# Designing a helical minibinder against a Pseudoruegeria MarR family protein

A methionine sits midway along a loop in the target, a MarR family protein from Pseudoruegeria. That loop and the charged helices beside it form the site for an 83-residue minibinder. Every complex described here is a computer model, and every binding outcome is a prediction drawn from those models.

Target sequence: MTDEIKIDPPLNTIRGLVQDVVEHMDTLAQQIRDKEGSMAVRPSDIRTLQHIVRRPRTLNDLSEAQGISRQAAHSSVQRLLEKGLIEFDFVEGSKRDKVARMSKLGHELRTKHSRSFMAAEERIAEIIGREKLEDLRATLEKIAREF

Starting binder: GELSIEEQVEKVKRQIKEPKGDVSAYLPQYKVVLKKYKLYRKAEEEGASREAREDLKFELKSAIGLFNLLRERALREAEERRQ

Folding the sequences together gives this model.
Amino acid sequence: MTDEIKIDPPLNTIRGLVQDVVEHMDTLAQQIRDKEGSMAVRPSDIRTLQHIVRRPRTLNDLSEAQGISRQAAHSSVQRLLEKGLIEFDFVEGSKRDKVARMSKLGHELRTKHSRSFMAAEERIAEIIGREKLEDLRATLEKIAREF
Amino acid sequence: GELSIEEQVEKVKRQIKEPKGDVSAYLPQYKVVLKKYKLYRKAEEEGASREAREDLKFELKSAIGLFNLLRERALREAEERRQ
Repeated sequence: MTDEIKIDPPLNTIRGLVQDVVEHMDTLAQQIRDKEGSMAVRPSDIRTLQHIVRRPRTLNDLSEAQGISRQAAHSSVQRLLEKGLIEFDFVEGSKRDKVARMSKLGHELRTKHSRSFMAAEERIAEIIGREKLEDLRATLEKIAREF
Repeated sequence: GELSIEEQVEKVKRQIKEPKGDVSAYLPQYKVVLKKYKLYRKAEEEGASREAREDLKFELKSAIGLFNLLRERALREAEERRQ
């Protein structure tokens, strides 16, 4: 099985290449979820959930972490709240400060989606090899941690 | 293999006709599925734009998936109570 990333070259920046790869991974993951009858979730909402699973986040945190507007972050959170995949919780000692956290149902969805996430990574490993994929993981983790 | 979106909706209808576990956990979501299915079918019958039809189809698939998740949880909880 062969897939090729097709780049229409106005730019070859790191940001652009990463965006193209993310879009391919999201497409494959959604195709797998569709085939398995798993709940479809917008890629933007999956990204929101990925930030929340690491730690509870305010809307401002989510806007900044994803580089999206406050309105876009609000819309994503509202869709996830409506589906029961996240909940608001108050910061201890505050009645005004709310953070979004993963609900029990949200954790269950994440578990069911794990095959689609793993399949996308396996596709990358088919293209560049496992060793380079793990090197890439370590590099991205360092960049994310230290940025 | 893969079920069409229409077949997926029919499966959901059959599951409601033979409910398992606490149906109150997923019956409201069934109503959401039916509402989104009507919107999807109306858009197809009226020849809405491809973008609009794909968005409605996506929302319907998401609603069916949530129904499945809620039903699976309800079945799991019912089995735990029997043990």

The binder lays its third helix across the target loop running from G37 to R42. Each candidate applies one or more swaps to the working design, the best binder so far, and is compared with it.

## 1. S62F

The binder's S62, on helix 3, rests against the target's A40 and hydrogen-bonds to its backbone. With phenylalanine here, predicted binding is stronger, and the candidate becomes the working design.

F62 packs against the target's M39, V41, K83 and L85. Covering this largely nonpolar patch probably outweighs the lost hydrogen bond. The gain also survives losses elsewhere: the binder's E59, L66 and L69 part from the target's R42, K83 and L105, respectively.

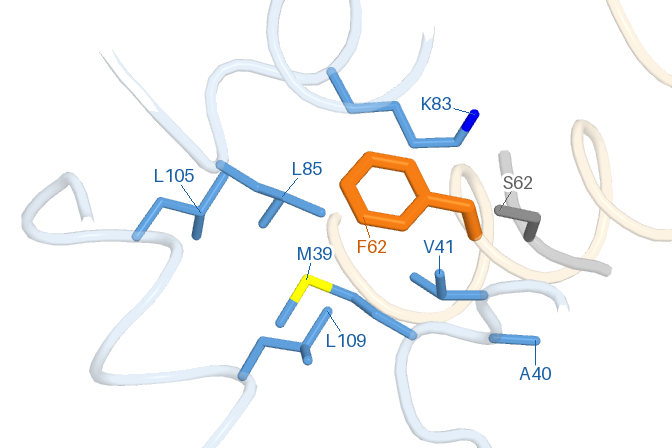
S62F is shown with target M39, A40, V41, K83 and L85, with the old side chain gray, the new one orange and target residues blue. Only one of the repeated predictions is pictured each time, with dashes for its possible hydrogen bonds; the text counts only contacts that most of the models share.

## 2. F62Y/L66M

This candidate changes the binder's F62, in that patch, and L66, which touches the target's M39 and L105 one helical turn away. The modelled interface deteriorates sharply, and neither swap is kept.

No reliable pose emerges. Tyrosine may push a hydroxyl into nonpolar surroundings, or methionine may fit poorly, but this candidate alone cannot separate the two.

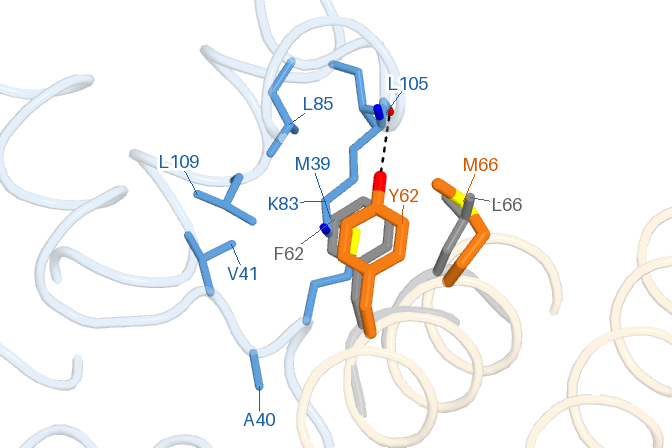
F62Y/L66M is shown with target M39, V41, K83, L85 and L105.

## 3. D55Y

The binder's D55, on helix 3, forms a salt bridge with the target's R42. Replacing it with tyrosine is predicted to be severely damaging, so D55 stays.

The binder no longer settles convincingly on the target. A bulky neutral ring cannot supply the arginine's countercharge, which may help hold this end of the interface.

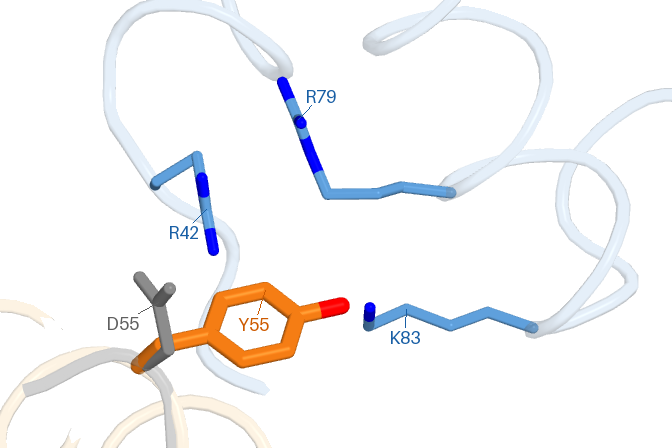
D55Y is overlaid on the earlier design's pose, beside target R42, R79 and K83.

## 4. R73K

Toward the other end of helix 3, the binder's R73 pairs with the target's E108. Lysine is predicted to be tolerated, with no clear gain, and the working design keeps arginine.

K73 makes the same salt bridge, suggesting that positive charge matters more here than the shape of the group carrying it.

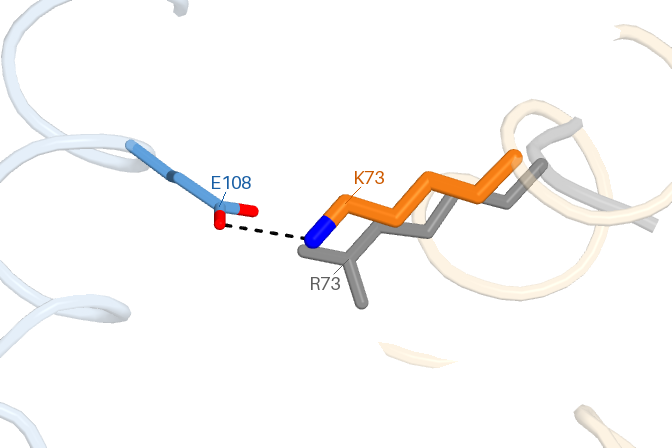
R73K is shown next to target E108.

## 5. F58W

The binder's F58 lies against A40, V41 and R42 of the target loop. Predicted affinity is higher with tryptophan, which joins F62 in the working design.

W58 keeps those contacts and also reaches the target's Q30 and P43. Its larger ring system probably covers surface that phenylalanine leaves open. Elsewhere, the binder's L69 gains contact with target M39, while its K61 leaves target A40.

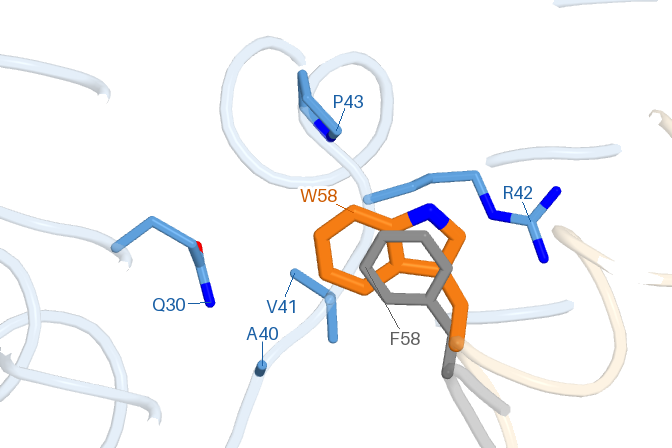
F58W is shown among target Q30, A40, V41, R42 and P43.

## 6. E59Y

In the working design, the binder's E59 forms a salt bridge with the target's K83. Tyrosine makes predicted binding much weaker and is rejected.

The model yields no dependable placement. As at position 55, an aromatic ring replaces an acid facing basic target residues, so lost charge, added bulk or both could be responsible.

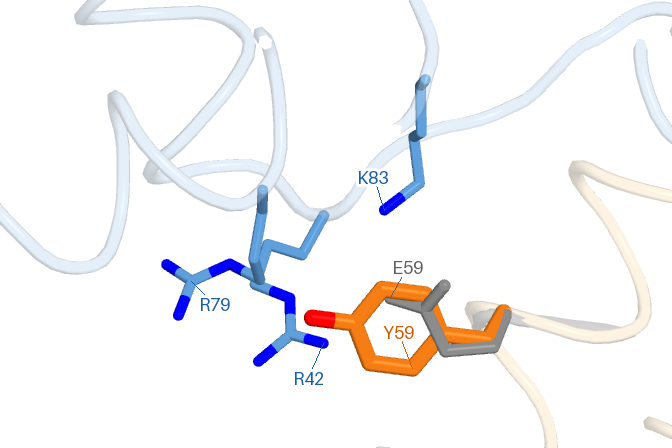
E59Y is placed on the earlier design's pose, with target R42, R79 and K83.

## 7. E2D

The binder's E2, in the loop at its N-terminus, touches the target's Q31. Shortening it to aspartate leaves predicted affinity about the same, and E2 remains.

D2 only grazes the target's K35. The contact with Q31 appears to contribute little.

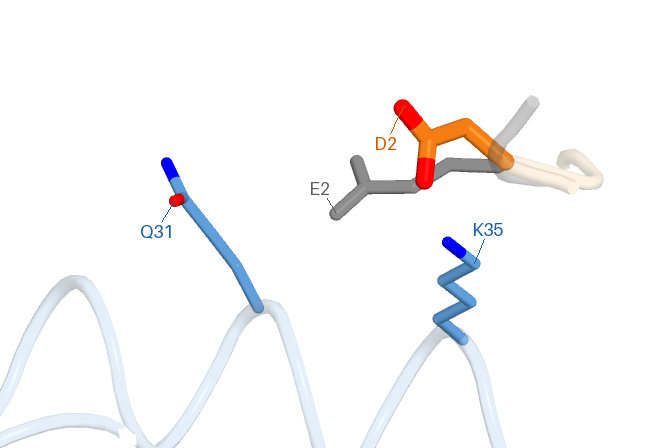
E2D is shown near target Q31 and K35.

## 8. L66W

This swap puts tryptophan in place of the binder's L66, which meets the target's M39 and L105. The modelled interface deteriorates badly, and leucine is retained.

There is no trustworthy pose to inspect. Tryptophan is hydrophobic too, so the likelier problem is that its broad, rigid rings exceed the available space.

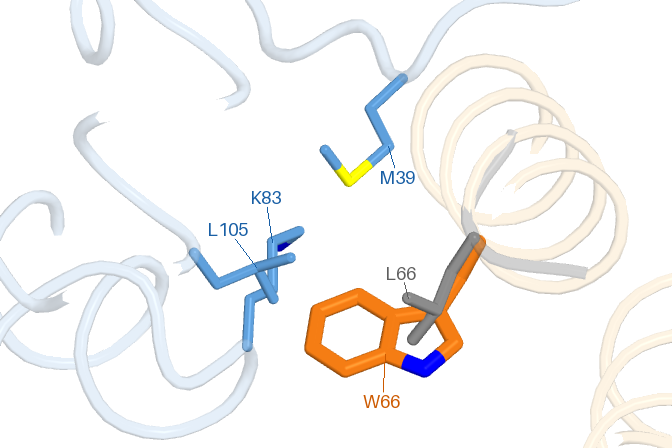
L66W is superimposed on the earlier design's pose, with target M39, K83 and L105.

## 9. W58Q

Glutamine replaces the binder's W58, which spans the target's Q30 and A40 through P43. Predicted affinity is far lower, so W58 stays.

The complex loses its well-defined arrangement. A smaller polar side chain presumably cannot cover the loop as phenylalanine does, let alone as tryptophan does.

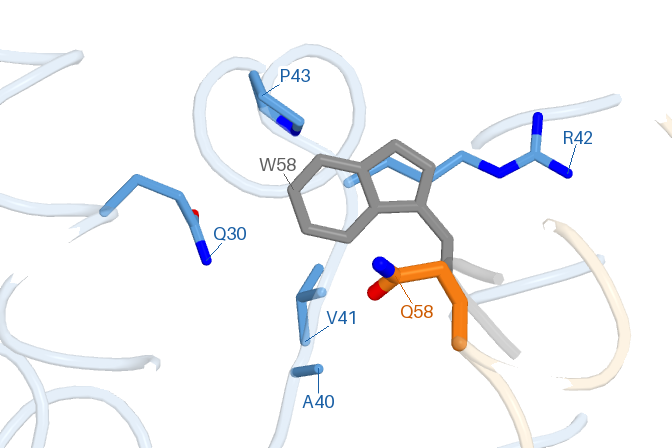
W58Q is shown with target Q30, A40, V41, R42 and P43.

## 10. K61P

The binder's K61, within helix 3, forms a salt bridge with the target's D34. Proline is predicted to be damaging and is not carried forward.

P61 makes no lasting target contact, and the binder's N68 loses its hydrogen bond to the backbone of target G37. Binder K36 gains a salt bridge with target E82, but binder E59 comes close to the like-charged target D45. Proline both removes a charge and tends to distort helices, which may explain this rearrangement.

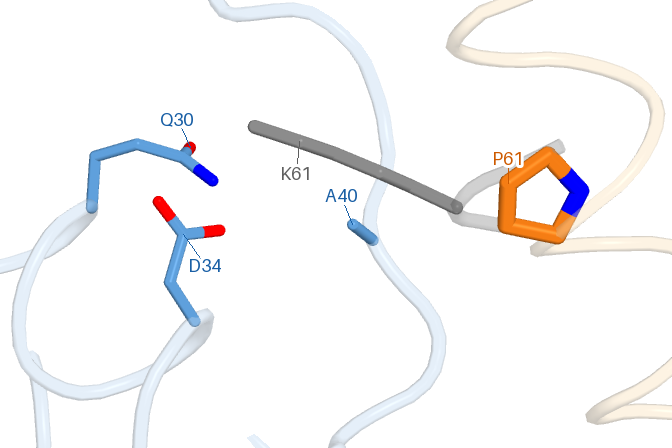
K61P is shown beside target Q30, D34 and A40.

## 11. F62S

The binder's F62, now touching the target's M39, K83, L85 and L109, reverts to the starting serine. Predicted binding is much weaker, and the working design keeps phenylalanine.

No credible pose is found, although serine supports one in the starting binder. The ring probably anchors the present arrangement, and W58 does not make up for its absence.

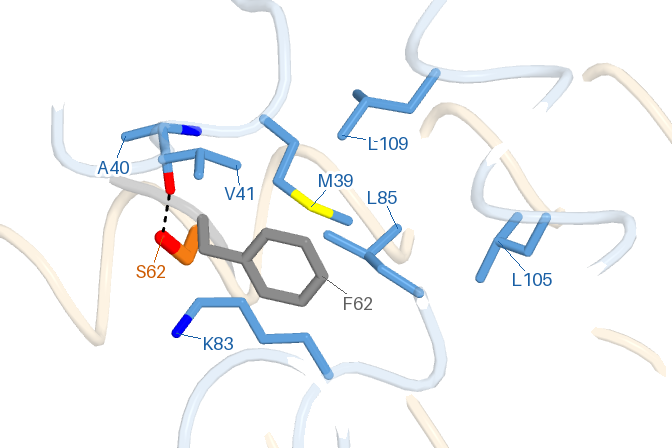
F62S is shown with target M39, K83, L85 and L109.

## 12. Q8M/N68F

The binder's Q8, on helix 1, only brushes the target's D34, while its N68 hydrogen-bonds to the backbone of target G37. With methionine and phenylalanine in their places, predicted affinity is lower, and both swaps are dropped.

Neither new residue holds a target contact. The binder's K61 trades its salt bridge with target D34 for packing against A40, and its L66 leaves target M39. Losing the backbone hydrogen bond is a plausible cause, though neither swap is tested alone.

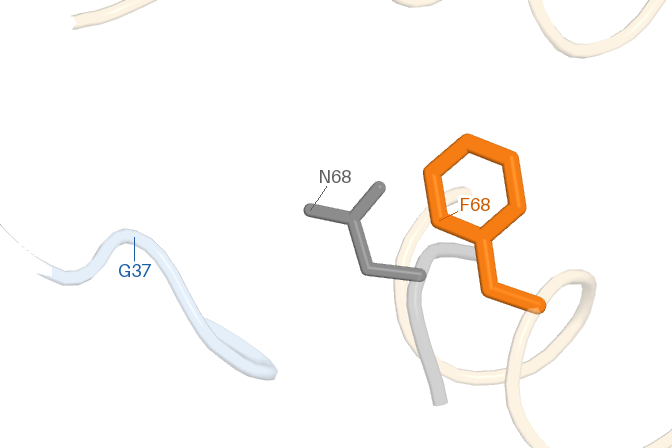
The N68F swap is shown next to target G37.

## 13. L69N

On helix 3, the binder's L69 packs against the target's M39. Asparagine is predicted to be highly damaging, so leucine stays.

The model cannot place this candidate with confidence. A short polar amide is a poor partner for methionine and is also less favorable in a helix, and either effect could contribute.

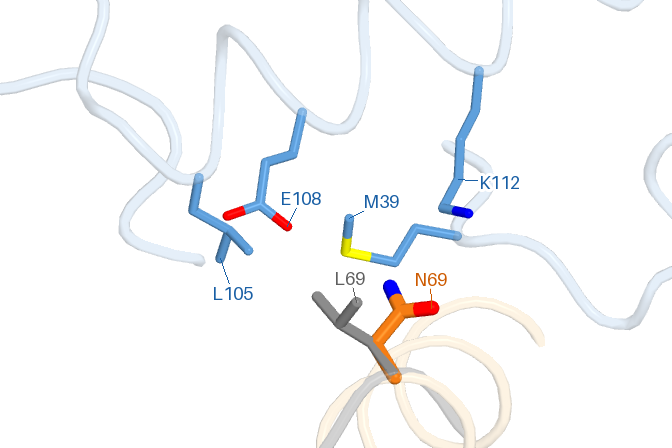
L69N is mapped onto the earlier design's pose, with target M39, L105, E108 and K112.

## 14. L66E

Glutamate takes the place of the binder's L66, against the target's M39 and L105. Predicted binding is far weaker, and the swap is discarded.

Again no reliable pose results. Burying a carboxylate against nonpolar side chains is likely to be costly. Together with L66W, this suggests that the position restricts polarity as well as size.

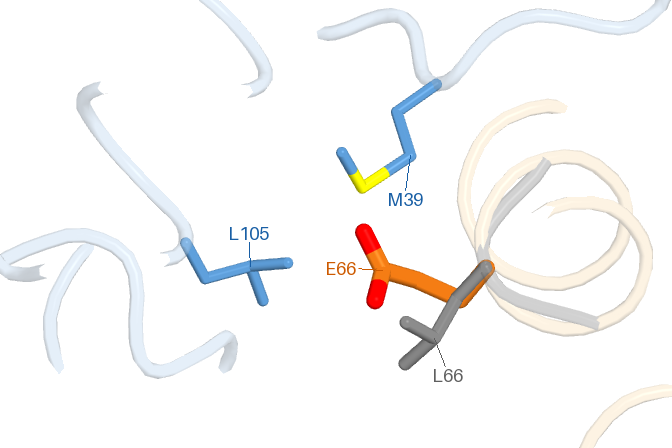
L66E is set on the earlier design's pose, near target M39 and L105.

## 15. I64T

The binder's I64, on helix 3, makes only glancing contact with the target's G37. With threonine the modelled interface is about as good as before, and the working design is unchanged.

T64 skims G37 in the same way. The position seems peripheral enough to accept a smaller, more polar residue.

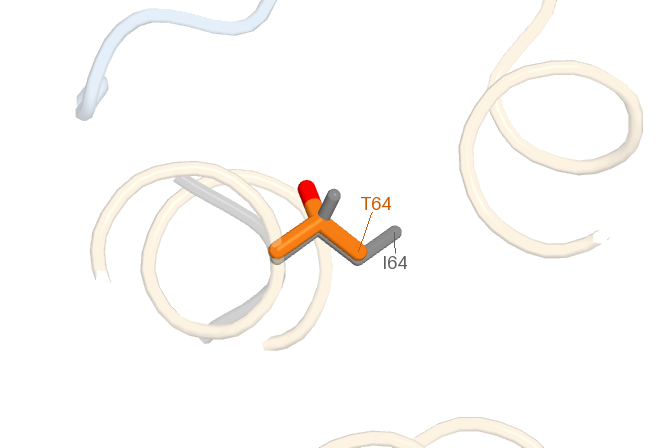
I64T is shown with no target residue close enough to be drawn.

## 16. L66M

Methionine now replaces the binder's L66, the partner of target M39 and L105, as a single swap. It is predicted to be tolerated but offers no clear advantage, so L66 remains.

M66 preserves both contacts, as might be expected of a flexible nonpolar side chain close to leucine in size. This points toward F62Y as the problem in candidate 2. The inference is tentative, because that candidate lacks W58 and tyrosine is never tested alone at position 62.

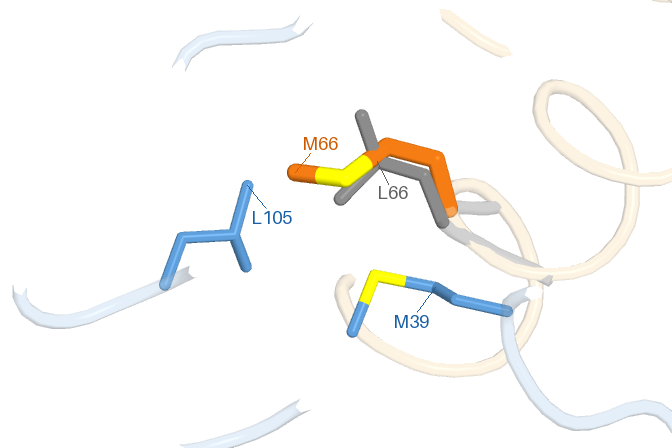
L66M is shown with target M39 and L105.

## 17. Q15K/R50E

Neither the binder's Q15, on helix 1, nor its R50, on helix 3, makes steady contact with the target. Changing them to lysine and glutamate is predicted to be advantageous, and both enter the working design.

The new side chains also lack steady target contacts. Elsewhere, the binder's Q8 and K61 pack against target D34 and its K11 hydrogen-bonds to the backbone of target K35, while its L66 loses contact with target M39. Altered charge may shift the helices, but the contacts do not explain how the gain arises, and neither swap can be credited alone.

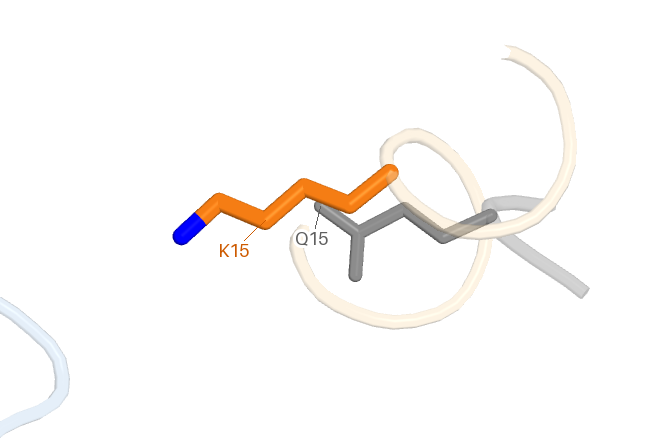
The Q15K swap is shown, with no target residue near enough to appear.

## What this target wants from a binder

The best design is candidate 17, which carries Q15K/R50E/F58W/S62F. Its predicted binding is much stronger than that of the starting binder, and its interface is modelled with confidence.

Final binder: GELSIEEQVEKVKRKIKEPKGDVSAYLPQYKVVLKKYKLYRKAEEEGASEEAREDLKWELKFAIGLFNLLRERALREAEERRQ

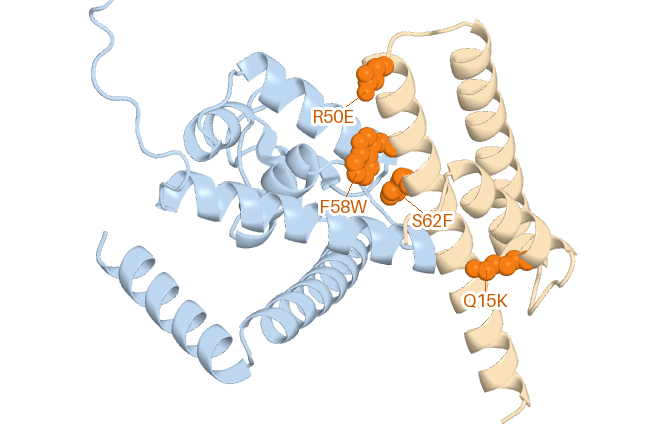
The final complex is shown with the target pale blue, the binder pale orange and side chains that differ from the start as orange spheres.

The predictions favor a hydrophobic face on binder helix 3. Position 58 does best with tryptophan, covering the target's Q30 and A40 through P43. Position 62 favors phenylalanine against target M39, K83, L85 and L109. L69 also meets target M39, and position 66 accepts leucine or methionine, although L66 has no steady contact in the final model.

Around that face, the models favor complementary charges: binder D55 with target R42, E59 with K83, K61 with D34, and arginine or lysine at 73 with E108. Binder N68 and K11 add hydrogen bonds to the target backbone at G37 and K35. Positions 2 and 64 tolerate the modest swaps tried, while K15 and E50 are supported only as a pair.

The predictions argue against smaller polar residues at 58, 62 or 69, tryptophan or glutamate at 66, tyrosine in place of the acids at 55 and 59, and proline at 61. Tyrosine at 62 and phenylalanine at 68 are also suspect, though each appears only alongside another swap.